Client: What surface of the target does this minibinder cover?

Consultant: A helical face of an ALF repeat-containing protein from Streptomyces tauricus, with a hydrophobic centre bordered by glutamates, glutamines and arginines.

Client: The target sequence is: MPAPPSAAASTTNSTATLDDDEDELNDLRVAIAQLISLPQAGSEVEEKGRAALHGTVEDMRAFLDTGYRLAQAQDDRVALAQLHSKPDTSPELKEAVRAILRTSDPEEMRWFLEVGQYEVDQ

The starting binder is: QVSYQRLQSLIVNTFFEEAELESDEDVDEALEGVLSTLRKAEREFGFSAATRSIGSRQLRALIEFVEREARAAR

The two are predicted to dock like this:
Amino acid sequence: MPAPPSAAASTTNSTATLDDDEDELNDLRVAIAQLISLPQAGSEVEEKGRAALHGTVEDMRAFLDTGYRLAQAQDDRVALAQLHSKPDTSPELKEAVRAILRTSDPEEMRWFLEVGQYEVDQ
Amino acid sequence: QVSYQRLQSLIVNTFFEEAELESDEDVDEALEGVLSTLRKAEREFGFSAATRSIGSRQLRALIEFVEREARAAR
Repeated sequence: MPAPPSAAASTTNSTATLDDDEDELNDLRVAIAQLISLPQAGSEVEEKGRAALHGTVEDMRAFLDTGYRLAQAQDDRVALAQLHSKPDTSPELKEAVRAILRTSDPEEMRWFLEVGQYEVDQ
Repeated sequence: QVSYQRLQSLIVNTFFEEAELESDEDVDEALEGVLSTLRKAEREFGFSAATRSIGSRQLRALIEFVEREARAAR
């Protein structure tokens, strides 16, 4: 935000209130609500997302910037453990799940739950 | 309040955060520990499919219990 001198008091680093600030707040809330509503959302995404919705703008930004990725990774780990425990899960699929869980890389876990599991021993 | 899904999440993520996962056998041991701990927690904290809530004091005790089990399984 520019900080030009003016006849009115210039408050460039304080709580200047604009309609755009209210729109940003609502946009953050909608984005978080959308993430909580995704089919892959488990208890960590729901808990951390709701906490962000009840928090400050900074809390909401932190959730969208990094918190969601980490919360979804924790939910994906649970989903992988559940997949491993299913009676119908083949030995080959169990082996693949173990390999994914060993590193617990968020992007690899997400990919495996969406795609990779269906490529193991059709 | 704590649901059954949150109990599973607590146990799974605690075991994987406390474990040193260098091999597939380490992962299998962690998964076996998760299952064992879930059964113990259901018994000790009175969890059932019908009543999946506990108060905050019991939640702290549950967290400490799960952390202790994860370290012991290491």

Consultant: All structures and outcomes here come from computation, not from measurement.

Client: What happens with binder Gln5 to His and Arg6 to Glu, in helix 1?

Consultant: Predicted affinity falls sharply. Gln5 rested against target Ser43, and Arg6 grazed target Ser43 and Glu47. The mutant has no reliable placement, but Glu47 may repel the new glutamate.

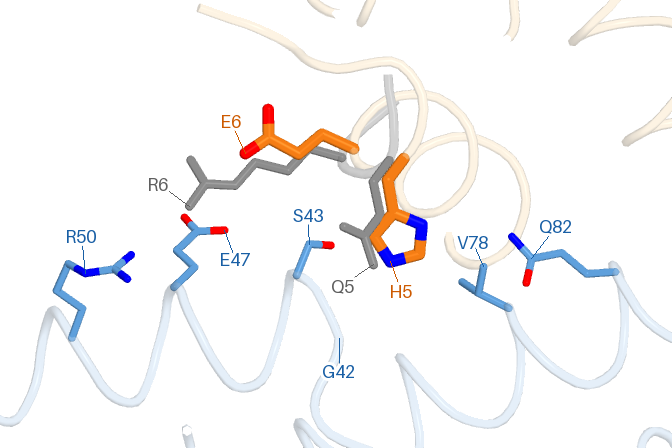
Gln5 to His and Arg6 to Glu near target Ser43 and Glu47, with old side chains gray, new ones orange and target residues blue. Throughout, dashed lines are the polar contacts of just the one model drawn; the text goes by what most predictions agree on, which may be fewer bonds.

Client: And Gln5 to Thr, Gln8 to Tyr and Asn13 to Gln?

Consultant: The modelled interaction gets weaker. Tyr8 lies against target Val78 and Gln82, but helix 1 loses its Ser43 packing and hydrogen bonds to target Gln82 and Arg77, which may outweigh that.

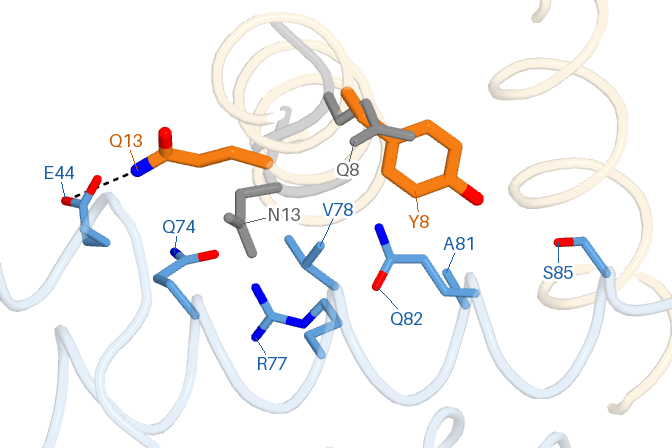
Asn13 to Gln and Gln8 to Tyr beside target Arg77, Val78 and Gln82.

Client: What about Gln5 to Ala, Gln8 to Met and Leu59 to Arg?

Consultant: Predicted affinity rises, making this the best design so far. Ala5 and Met8 only brush the target, and Arg59 in helix 3 makes no lasting contact. The gain may be indirect: binder Arg6 now forms a salt bridge with target Glu44, despite nearing target Lys48.

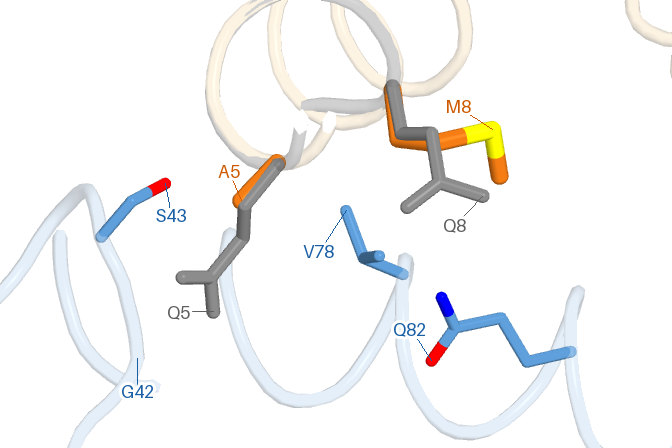
Gln8 to Met and Gln5 to Ala near target Ser43, Val78 and Gln82.

Client: From there, Arg6 to Leu, with Leu21 to Met and Glu22 to Lys in the loop?

Consultant: That is a poorer predicted binder. Leucine loses Arg6's hydrogen bonds to target Ser43 and salt bridges to Glu44 and Glu47. This seems the likeliest cause, since both loop positions meet target Arg102 much as before.

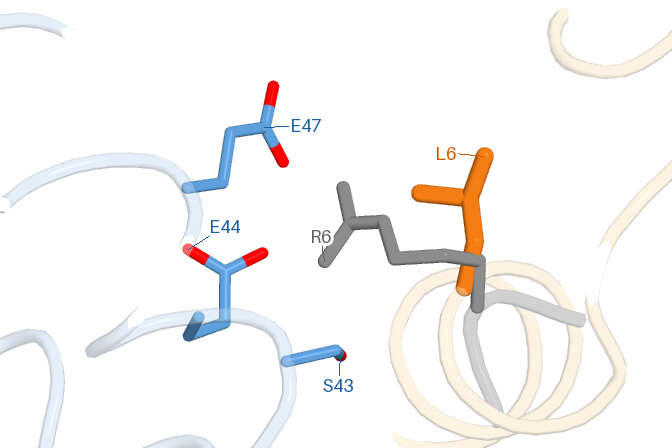
Arg6 to Leu beside target Ser43, Glu44 and Glu47.

Client: Glu22 to Arg with Leu31 to Ala?

Consultant: Predicted affinity is much lower, with no dependable pose. Leu31 in helix 2 nestled against target Ala81, His84 and Leu101. Alanine probably leaves a gap, though Arg22 might also repel target Arg102.

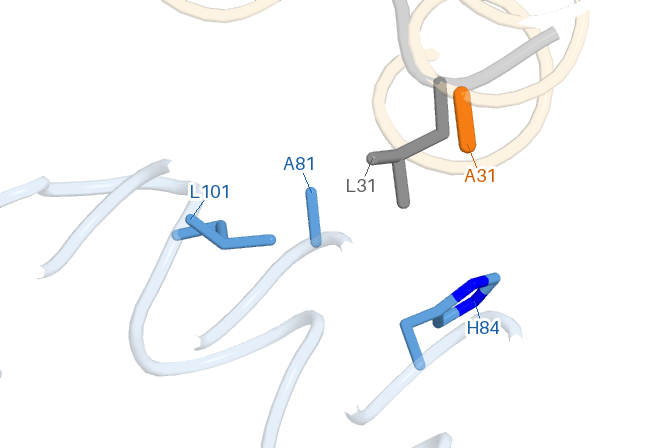
Leu31 to Ala facing target Ala81, His84 and Leu101.

Client: Arg6 to Asn with Val27 to Gln?

Consultant: The modelled interaction gets far weaker, and the new contacts are uncertain. Asparagine lacks arginine's reach and charge, while glutamine puts a polar group where Val27, in helix 2, met target Arg98, Leu101 and Arg102. Either could hurt.

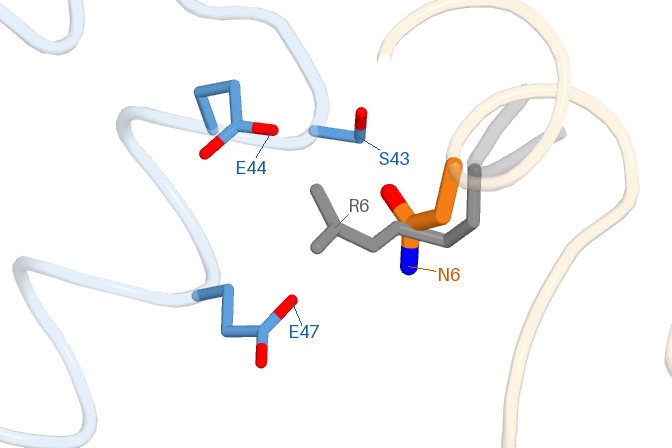
Arg6 to Asn, overlaid on the earlier pose, near target Glu44 and Glu47.

Client: How about Ala5 to Glu, Asn13 to Trp and Leu21 to Asp?

Consultant: This mutant is far inferior by the score and cannot be placed reliably. Bulky tryptophan probably disrupts Asn13's hydrogen bonds to target Arg77 and the Gln74 backbone, and aspartate may forfeit Leu21's packing against target Arg102.

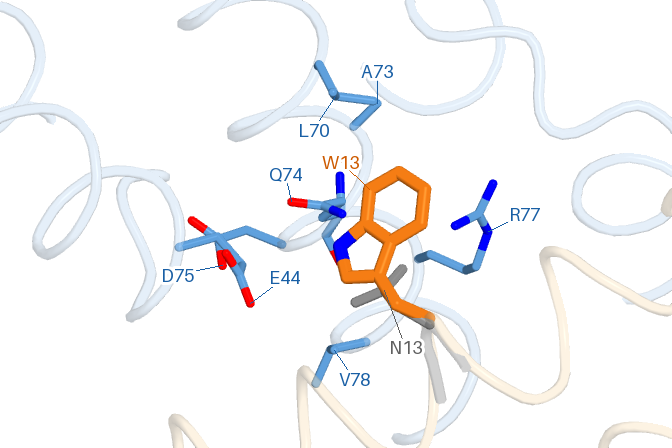
Asn13 to Trp, overlaid on the earlier pose, near target Gln74 and Arg77.

Client: Ala5 to Gly and Asp24 to Tyr?

Consultant: Predicted affinity falls steeply, leaving the pose unresolved. The old contacts don't explain it: Ala5 skimmed target Ser43, and Asp24 sat near the like-charged target Glu95. Glycine may loosen helix 1.

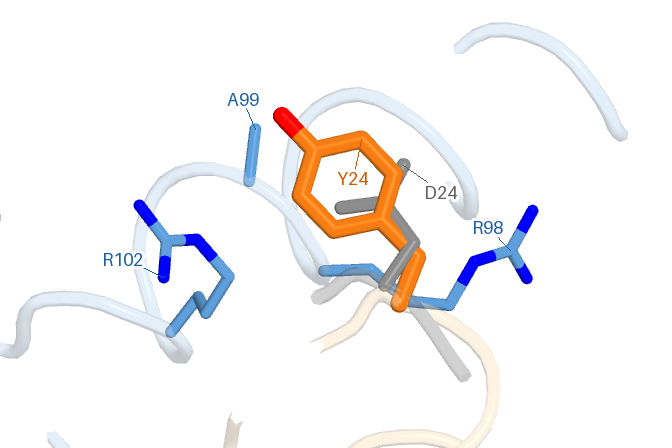
Asp24 to Tyr near target Arg98, Ala99 and Arg102.

Client: Asp28 to Asn and Ala73 to Arg?

Consultant: This is a better predicted binder, and both mutations carry forward. Asn28 stays against target Arg98 without the salt bridge, which binder Asp24 takes over, while Leu31 also reaches Arg98. That rearrangement along helix 2 may help, but Arg73, off the interface in helix 3, could contribute too.

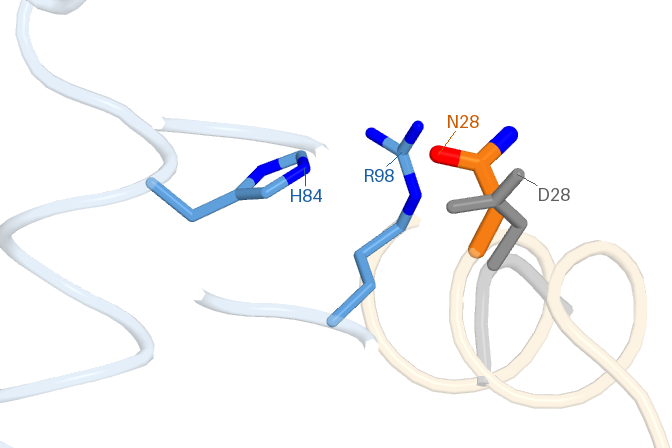
Asp28 to Asn beside target His84 and Arg98.

Client: What do Arg6 to Lys and Ser9 to Phe do?

Consultant: They make the modelled interaction much weaker, with no trustworthy placement. Lysine keeps the charge but may not span target Glu44 and Glu47, and phenylalanine may crowd the spot where Ser9 grazed target Ser43, Glu44 and Val78.

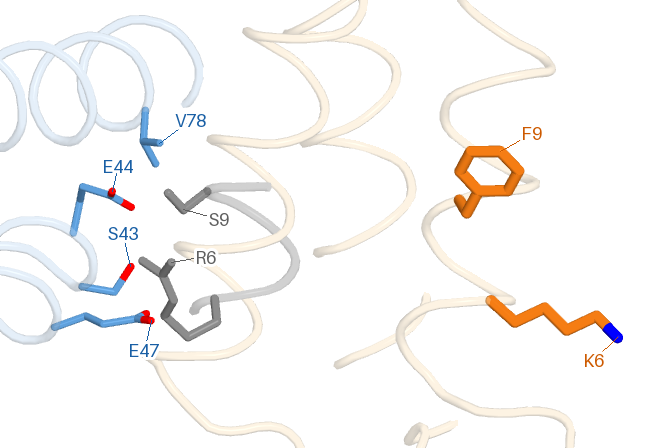
Arg6 to Lys and Ser9 to Phe, overlaid on the earlier pose, near target Glu44, Glu47 and Val78.

Client: Leu21 to Val and Val27 to Ser?

Consultant: Predicted affinity is far lower, and the arrangement is unclear. Both original residues leaned on target Arg102, and Val27 also on Arg98. Smaller side chains probably cover those arginines' nonpolar stems less well.

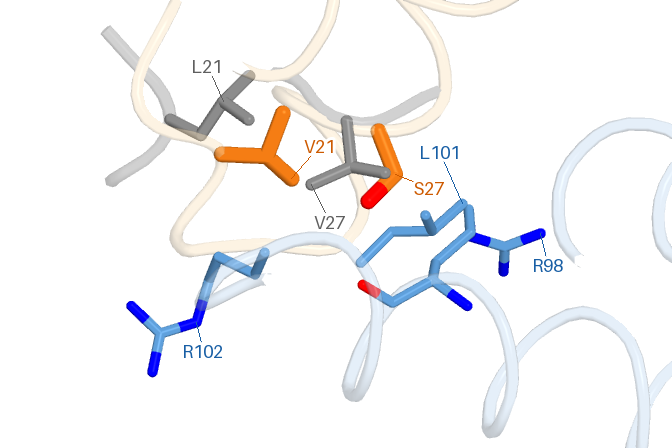
Val27 to Ser and Leu21 to Val, overlaid on the earlier pose, near target Arg98 and Arg102.

Client: Ser9 to Pro, Val12 to Ile and Asn28 to Arg?

Consultant: The result is a much poorer predicted binder without a settled pose. Proline may kink helix 1, isoleucine may overfill Val12's seat on target Arg77, Val78 and Ala81, and arginine may repel target Arg98.

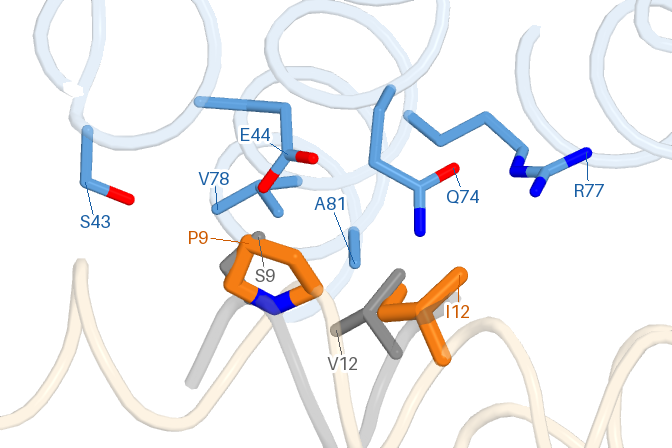
Val12 to Ile and Ser9 to Pro near target Glu44, Arg77, Val78 and Ala81.

Client: Val27 to Ile and Arg43 to Glu, both in helix 2?

Consultant: Predicted affinity falls. Ile27 adds contact with target Leu101, but binder Leu21 loses its packing against Arg102, and Asn13 its bond to the target's Gln74 backbone. Extra bulk may shift the binder, though Glu43, outside the interface, could also matter.

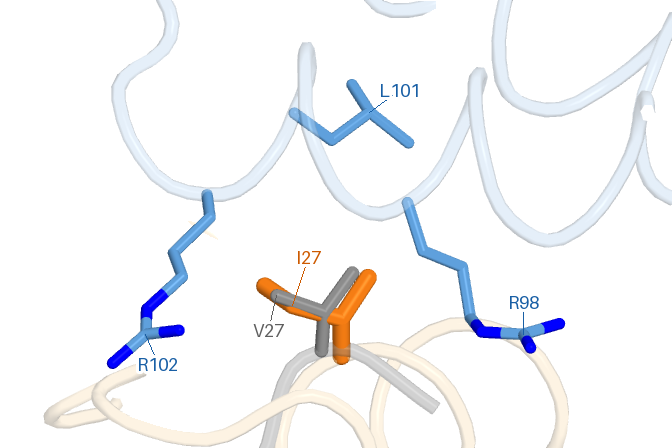
Val27 to Ile among target Arg98, Leu101 and Arg102.

Client: Ser23 to Glu and Leu31 to Lys?

Consultant: By the score it is greatly inferior, and its position is uncertain. Ser23 in the loop hardly met target Arg102, so the likelier cost is placing lysine's charge against hydrophobic target Ala81 and Leu101.

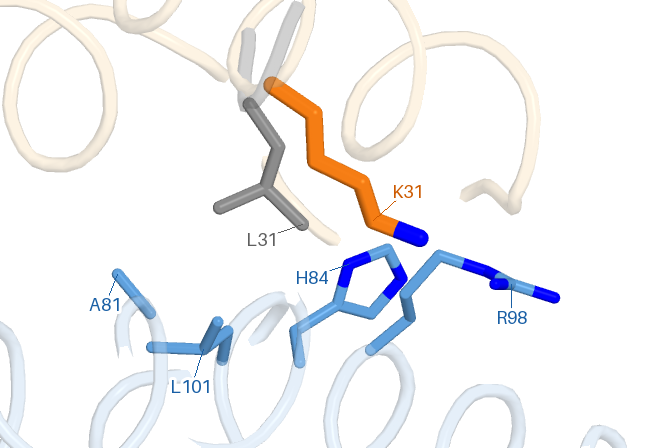
Leu31 to Lys, overlaid on the earlier pose, near target Ala81, His84 and Leu101.

Client: Asn13 to His and Glu22 to Arg?

Consultant: The modelled interaction gets much weaker, with no convincing pose. Histidine may not reproduce Asn13's hydrogen bonds, and Arg22 would bring positive charge near target Arg102.

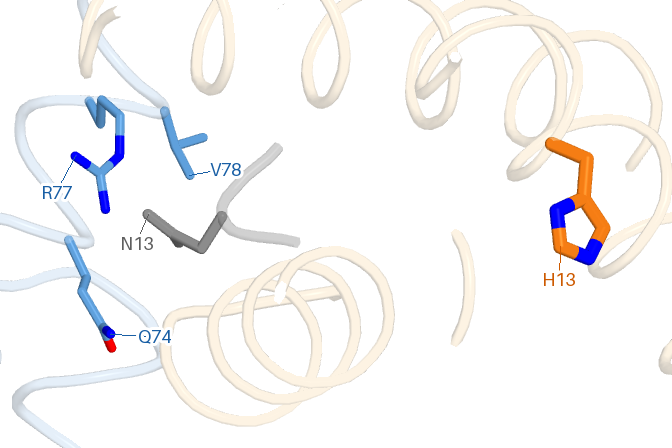
Asn13 to His, overlaid on the earlier pose, near target Gln74 and Arg77.

Client: Ala30 to Thr in helix 2 and Leu62 to Val in helix 3?

Consultant: Predicted affinity is much higher, and both are kept. Neither position holds a target contact before or after, but binder Arg59 gains a salt bridge with target Glu47. The helices may settle differently, though the contacts don't show which mutation matters.

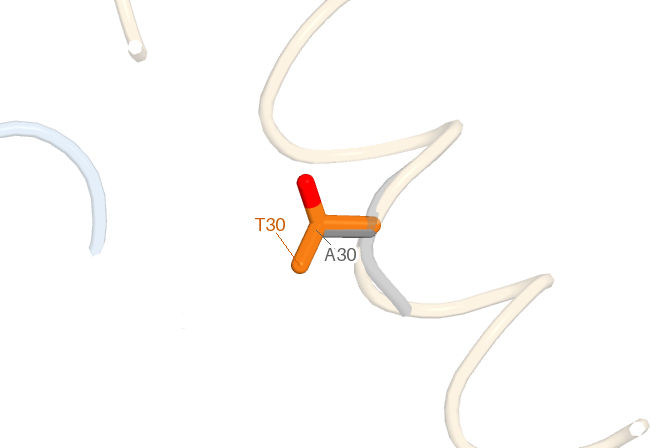
Ala30 to Thr, with no target residue near enough to draw.

Client: Which design is best overall?

Consultant: That one, a far better predicted binder than the start. It carries Gln5 to Ala, Gln8 to Met, Asp28 to Asn, Ala30 to Thr, Leu59 to Arg, Leu62 to Val and Ala73 to Arg: QVSYARLMSLIVNTFFEEAELESDEDVNETLEGVLSTLRKAEREFGFSAATRSIGSRQRRAVIEFVEREARARR

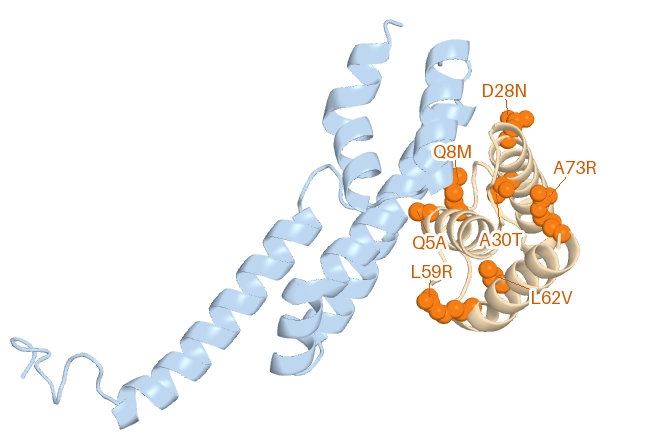
The final complex, target pale blue and binder pale orange, with side chains changed from the start as orange spheres.

Client: So what does this target want from a binder?

Consultant: The predictions favor a hydrophobic centre, with binder Met8, Val12, Phe16 and Leu31 covering target Val78, Ala81 and Leu101, and binder Leu21 and Val27 against target Arg102. Around it they favor matched polar groups: binder Arg6 and Arg59 at the acidic patch of target Glu44 and Glu47, small Ser9 bonding to Glu44, Asn13 and Glu17 at target Gln74 and Arg77, and Asp24 at target Arg98.

They disfavor replacing Arg6, enlarging Asn13, changing Val27, or shrinking or charging Leu31, although each of those mutations comes with others, so individual blame is inferred. Positions away from the interface deserve attention too, since they may set how the contacting side chains meet the target.